User: The target is nucleoid-associated protein CCA_00330 from Chlamydia caviae.

Target sequence: MGSGYAKKKKEAKIMEQQFLEMEASLEQKRYEGQAGNGLVSVVINGKCDIVSIKVQPTCLDPEEPEVVEDLFRSAFKEAKEAMDKEMSVMRAGMPF

Starting nanobody, numbered sequentially: EVQLVESGGGLVQPGRSLTLSCAASGFSLRTSMMGWYRQAPGKQRELVALILLRSINYADSVKGRFTISRDNAKNSIYLQMNSLRPEDTALYYCAKLLDYNNPDPTEDYAYWGQGTQVTVSS

This is the structural model for those sequences.
């Protein structure tokens, strides 16, 4: 039973734990985007999961469904741009 | 071609009323995010009112005195201005926002009319 094997196994476990902690940290991040002066707002986390969507009823029209769809696209784009900007700063500070 | 033509500006005494009109062509107002903006001398252009479908918003400085409305059949929006004050003196612009973005008074986000002057003075 070589000490090299035990050391590699410990190092692999440390790396796995650090990765899980990073993922948990990303899950806690929040990035908001809004469109139409607040008619639609979207919040995503650092894993790009949608955390919440809020829609004001005054932008809803059954005959014009594309209006709320376009509002959502715009709100999500703003949230994603905020996320991407912060992620680029975090990535630049990483060792790899 | 998108065109916006404002009218109805003029010189009025404080406390009086005025209605601005904006005739639009080249697009439908029904699903457009439309606004009234104003620019006083030496100041930045500021939002006055917004309309999209049933959603209406006003700047705090005009809330309760100004009313935006839309006539889809005439492809026009209006600004009814009541209880006018000297501080309301400005060049008033009608605008179509290019996307459903948040309002931004920069020209990069909207089509603008030529403006109509409102002057409130004794």

Advisor: All effects on binding are estimated from modeled structures and have not been tested experimentally.

User: Which binds more tightly, the starting nanobody or its Ser32→Ala/Met33→Trp/Leu97→Ala/Tyr100→Phe variant?

Advisor: Probably the starting design, by prediction, so it stays as the parent. Its Met33 rests against target Gly36, and its Tyr100 against target Asp70 and Leu71. The variant cannot be placed reliably, so contacts do not reveal which mutation matters.

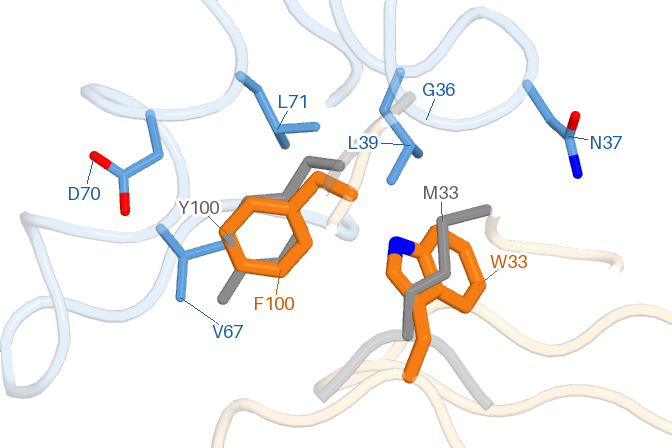
Tyr100→Phe and Met33→Trp, old side chains gray and new orange, with target Gly36, Asp70 and Leu71 in blue. Each close-up shows one of several predicted models, with close polar atoms joined by dashes; the text goes by what most predictions agree on, which may be fewer bonds.

User: Does Asn57→Gln/Tyr100→Phe/Asn101→Gly/Pro103→Val give better affinity?

Advisor: Yes, predicted affinity improves, and this becomes the parent. In CDR2, Asn57 only grazes target Asn37, whereas the longer Gln57 hydrogen-bonds to it and to the target's Gly36 backbone. That reach may explain the gain, though it is not isolated. In CDR3, Phe100 keeps tyrosine's packing and backbone bond to target Gly36, suggesting the hydroxyl is dispensable. Val103 meets target Asn37 as proline does, and Gly101 makes only light contact.

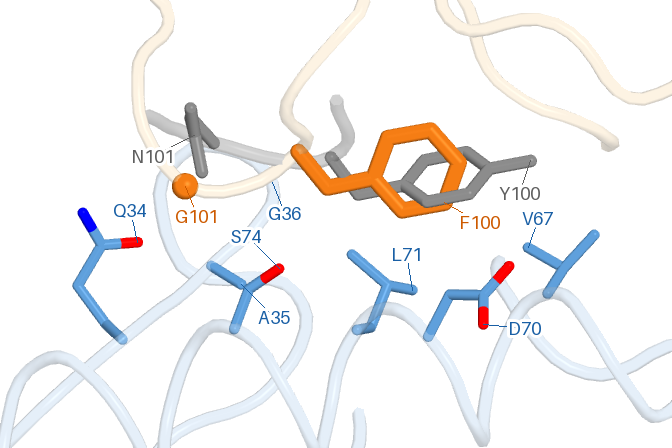
Tyr100→Phe and Asn101→Gly with target Gly36, Asp70, Leu71 and Ser74.

User: How does Gln57→Phe/Phe100→Met/Gly101→Leu affect binding strength?

Advisor: Predicted strength decreases. Phenylalanine cannot form Gln57's hydrogen bonds, Met100 loses the packing against target Asp70, and binder Val103 leaves target Asn37. These losses apparently outweigh Leu101's contact with target Glu78 and new hydrogen bonds from binder Ser55 to target Thr58.

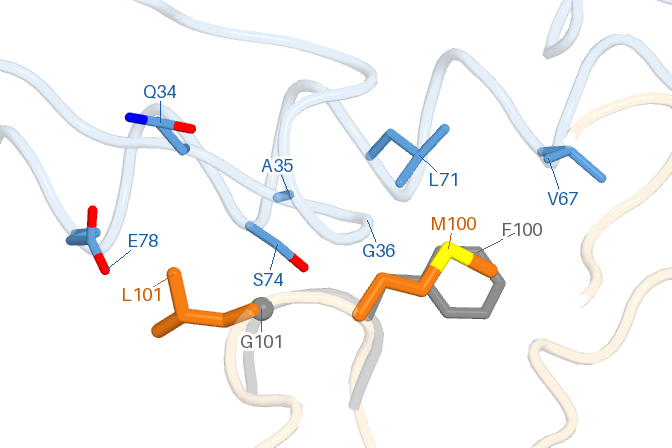
Phe100→Met and Gly101→Leu with target Gly36, Leu71 and Glu78.

User: Does Thr31→His/Met33→Asn/Leu53→Tyr enhance binding?

Advisor: No, modeled binding falls sharply. The parent's Thr31 lies against target Glu64 and Val67, and its Leu53 against target Cys59, Asp61 and Val67. Bulkier rings may not fit there, but the variant's pose is too uncertain to tell.

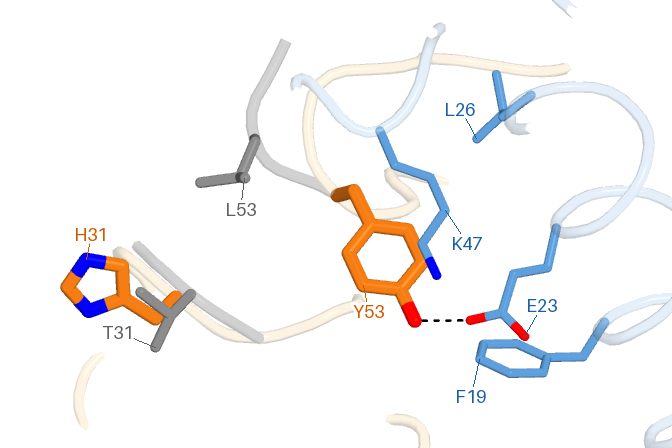
Leu53→Tyr and Thr31→His, with the old binder overlaid on the new pose, beside target Phe19, Glu23, Leu26 and Lys47.

User: Which binds more tightly, Met33→Leu/Ile56→Thr/Leu98→Lys/Asp108→Glu or the parent?

Advisor: The variant has a slight predicted edge and becomes the parent. Leu33 touches target Gly36 more lightly than methionine, and the other mutated positions make no lasting contact. Binder Phe100 gains hydrophobic packing against target Val67, so the benefit may be indirect.

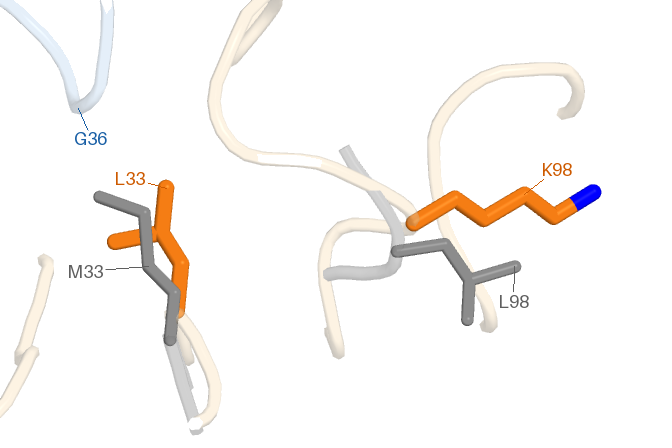
Met33→Leu and Leu98→Lys with target Gly36.

User: Does Leu29→Val/Glu107→Asp/Tyr109→His improve affinity?

Advisor: No, computed affinity is about equal, so the parent stays. These positions do not steadily engage the target before or after. Binder Arg30 gains a salt bridge to target Glu63 without evident benefit.

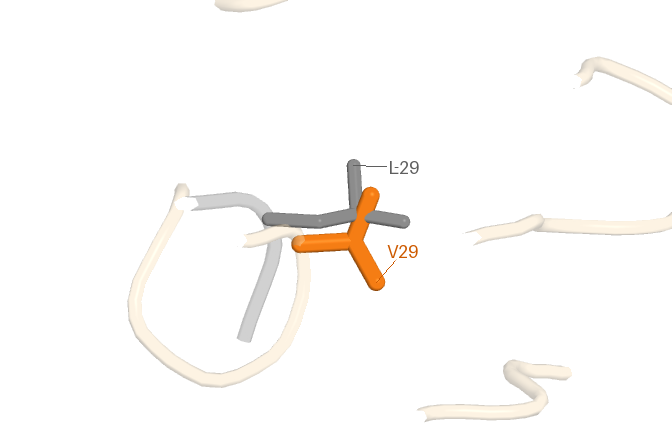
Leu29→Val, with no target residue close enough to draw.

User: What is the impact of Leu33→Met/Ser55→Gly/Gln57→Asn/Gly101→Gln?

Advisor: Predicted binding strength drops greatly, and no dependable pose emerges. The parent's Ser55 sits against target Leu39 and Thr58. Glycine removes that side chain and may loosen CDR2, while the shorter Asn57 may forfeit glutamine's hydrogen bonds.

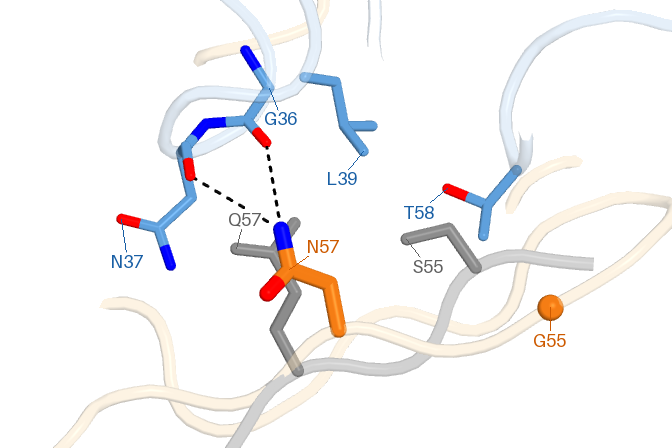
Gln57→Asn and Ser55→Gly with target Gly36, Asn37, Leu39 and Thr58.

User: Is binding enhanced by Thr31→Lys/Gln57→Met/Phe100→Val/Val103→Thr?

Advisor: No, it is predicted to be far weaker. Lys31 gains a salt bridge to target Glu66 but leaves target Val67. Met57 replaces hydrogen bonds with packing, the smaller Val100 loses target Val67 and Asp70, and Thr103 loses target Asn37. New polar contacts seemingly cannot offset these combined losses.

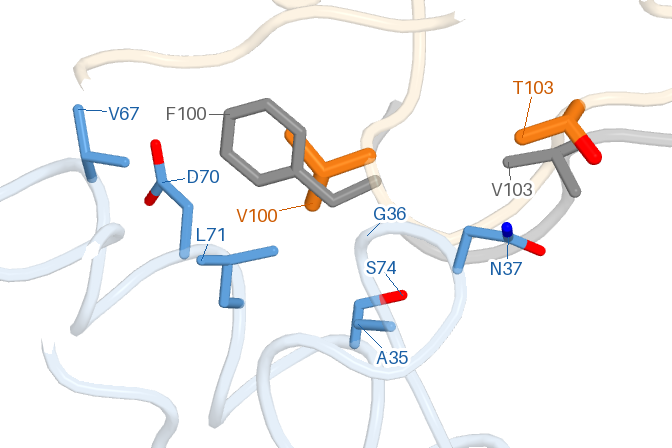
Phe100→Val and Val103→Thr with target Asn37, Val67, Asp70 and Leu71.

User: Compare Leu29→Val/Ser32→Ala/Arg54→Gly/Tyr109→Lys with the parent: which binds more tightly?

Advisor: Neither; the predictions look equivalent, and the parent stays. Binder Arg54 hydrogen-bonds to the backbone of target Pro57 and Leu60, whereas Gly54 bonds backbone to backbone with target Thr58. The arginine side chain thus appears dispensable. The other mutated positions lack stable contacts.

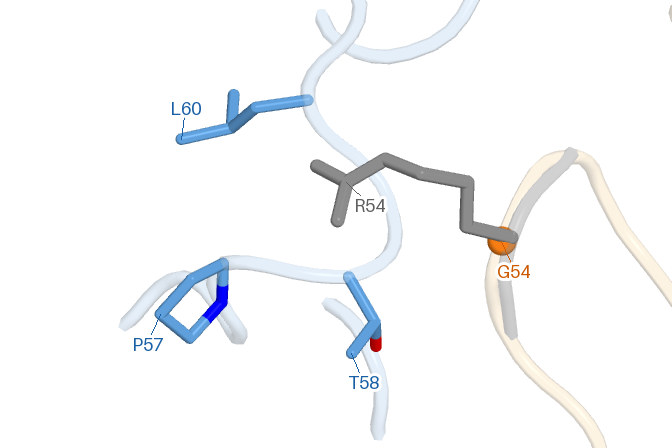
Arg54→Gly with target Pro57, Thr58 and Leu60.

User: Does Leu33→His/Leu52→His/Arg54→Leu/Phe100→Met give better affinity?

Advisor: No, expected affinity is much poorer. The parent's Leu52 nestles against target Leu39, Val67 and Leu71, a hydrophobic patch that Phe100 partly shares. Polar histidine plausibly suits it badly, but with several mutations and an unreliable pose, the cause is uncertain.

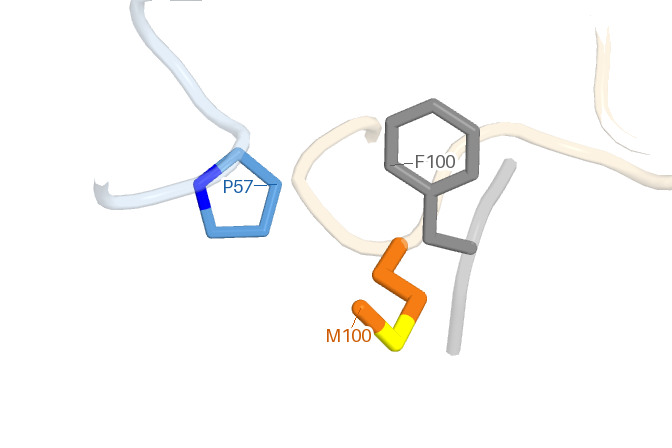
Phe100→Met, with the old binder overlaid on the new pose, beside target Pro57.

User: What does Leu29→Val/Arg54→Gly/Gly101→Gln/Glu107→Asp do to binding strength?

Advisor: It is essentially unaffected in the model, so the parent stays. Gln101 turns glycine's glancing contacts into hydrogen bonds with the backbone of target Gln34 and Ser74. However, Gly54 again trades away arginine's bonds, and binder Phe100 loses target Val67. Gains and losses may cancel.

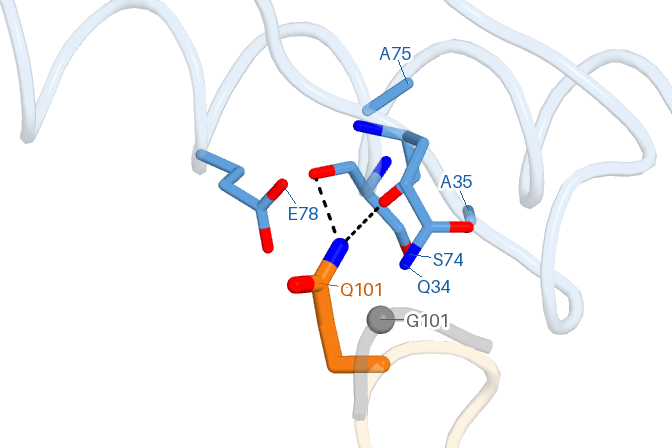
Gly101→Gln with target Gln34, Ser74 and Glu78.

User: Does Leu29→Ile/Leu97→Ala/Gly101→Gln/Glu107→Asp enhance binding?

Advisor: No, predicted binding is about the same, and the parent is kept. Gln101 bonds to the target's Ser74 backbone and leans on its Lys77, while binder Phe100 again loses target Val67. The other mutated positions have no persistent contact.

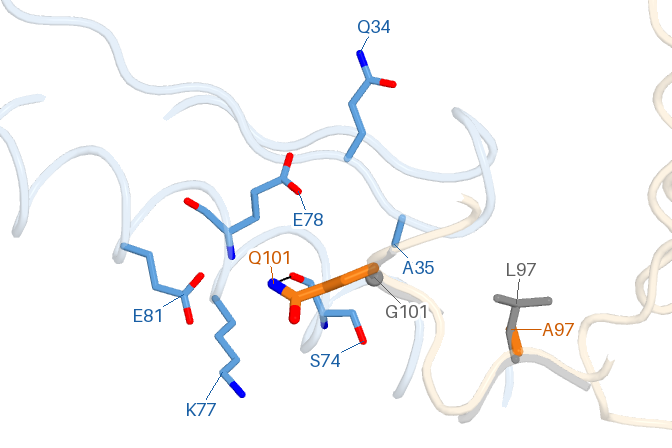
Gly101→Gln and Leu97→Ala with target Ser74, Lys77 and Glu78.

User: Which is the tighter binder, Asp104→Glu/Thr106→Ser/Glu107→Asp or the parent?

Advisor: The variant is predicted to bind more tightly and becomes the parent. None of these conservative CDR3 mutations involves a steady target contact, before or after, so the contacts leave the gain unexplained.

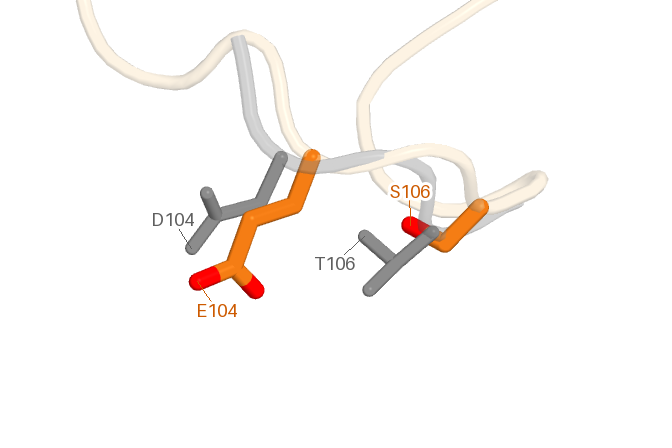
Asp104→Glu and Thr106→Ser, with no target residue near enough to show.

User: Does Leu29→Val/Arg54→Lys/Gly101→Asn/Tyr109→Leu raise affinity?

Advisor: No, computed affinity is poorer. Lys54 engages target Thr58 more closely than arginine, and Asn101 adds hydrogen bonds to target Gln34. Binder Phe100 shifts from target Val67 toward Ala35 and Ser74. Other variants lose that Val67 contact harmlessly, so the contacts offer no clear cause.

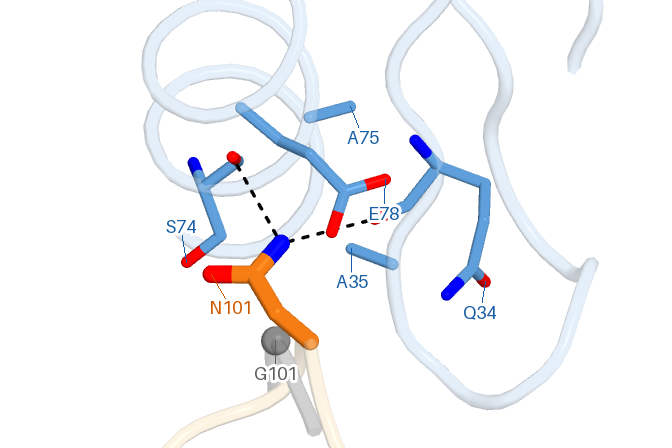
Gly101→Asn with target Gln34, Ala35 and Ser74.

User: How does Ser28→Thr/Ser32→Ala/Gly101→Gln/Glu108→Asp affect binding strength?

Advisor: Predicted strength is about unchanged, and the parent stays. Its Gly101 already hydrogen-bonds to target Ser74, so Gln101's bond and packing there may add little. The other mutated positions form no lasting contacts.

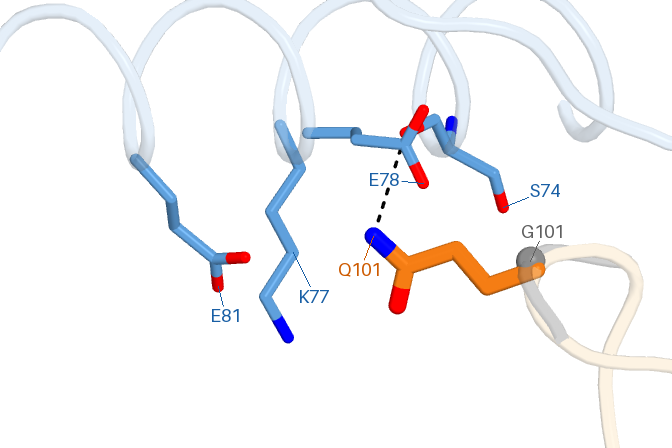
Gly101→Gln with target Ser74, Lys77, Glu78 and Glu81.

User: Which design is best overall, and what does this target want?

Advisor: The best carries Met33→Leu/Ile56→Thr/Asn57→Gln/Leu98→Lys/Tyr100→Phe/Asn101→Gly/Pro103→Val/Asp104→Glu/Thr106→Ser/Glu107→Asp/Asp108→Glu. It is predicted to bind far better than the start, with moderate confidence in its interface.

Its sequence: EVQLVESGGGLVQPGRSLTLSCAASGFSLRTSLMGWYRQAPGKQRELVALILLRSTQYADSVKGRFTISRDNAKNSIYLQMNSLRPEDTALYYCAKLKDFGNVEPSDEYAYWGQGTQVTVSS

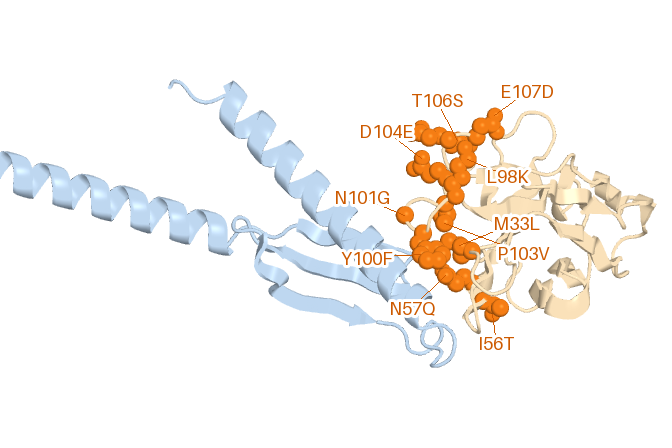
The final complex, target pale blue and binder pale orange, with side chains that differ from the start as orange spheres.

The predictions favor hydrophobic cover around target Leu39, Val67 and Leu71, supplied by the binder's Leu52, Leu53 and aromatic Phe100, with compact Thr31 and Ser55 alongside. At target Gly36 and Asn37, they favor the long amide of binder Gln57, supported by Phe100's backbone bond and packing from Leu50 and Val103. Binder Arg30 supplies positive charge for target Asp61 and Glu64.

Binder position 54 tolerates glycine, and 101 accepts glycine or glutamine, though extra hydrogen bonds there bring no evident gain. The predictions argue against large residues at 31 or 53, histidine at 52, glycine at 55, and giving up Gln57 or the ring at 100. Each caution is an inference, since those mutations all come in combination with others.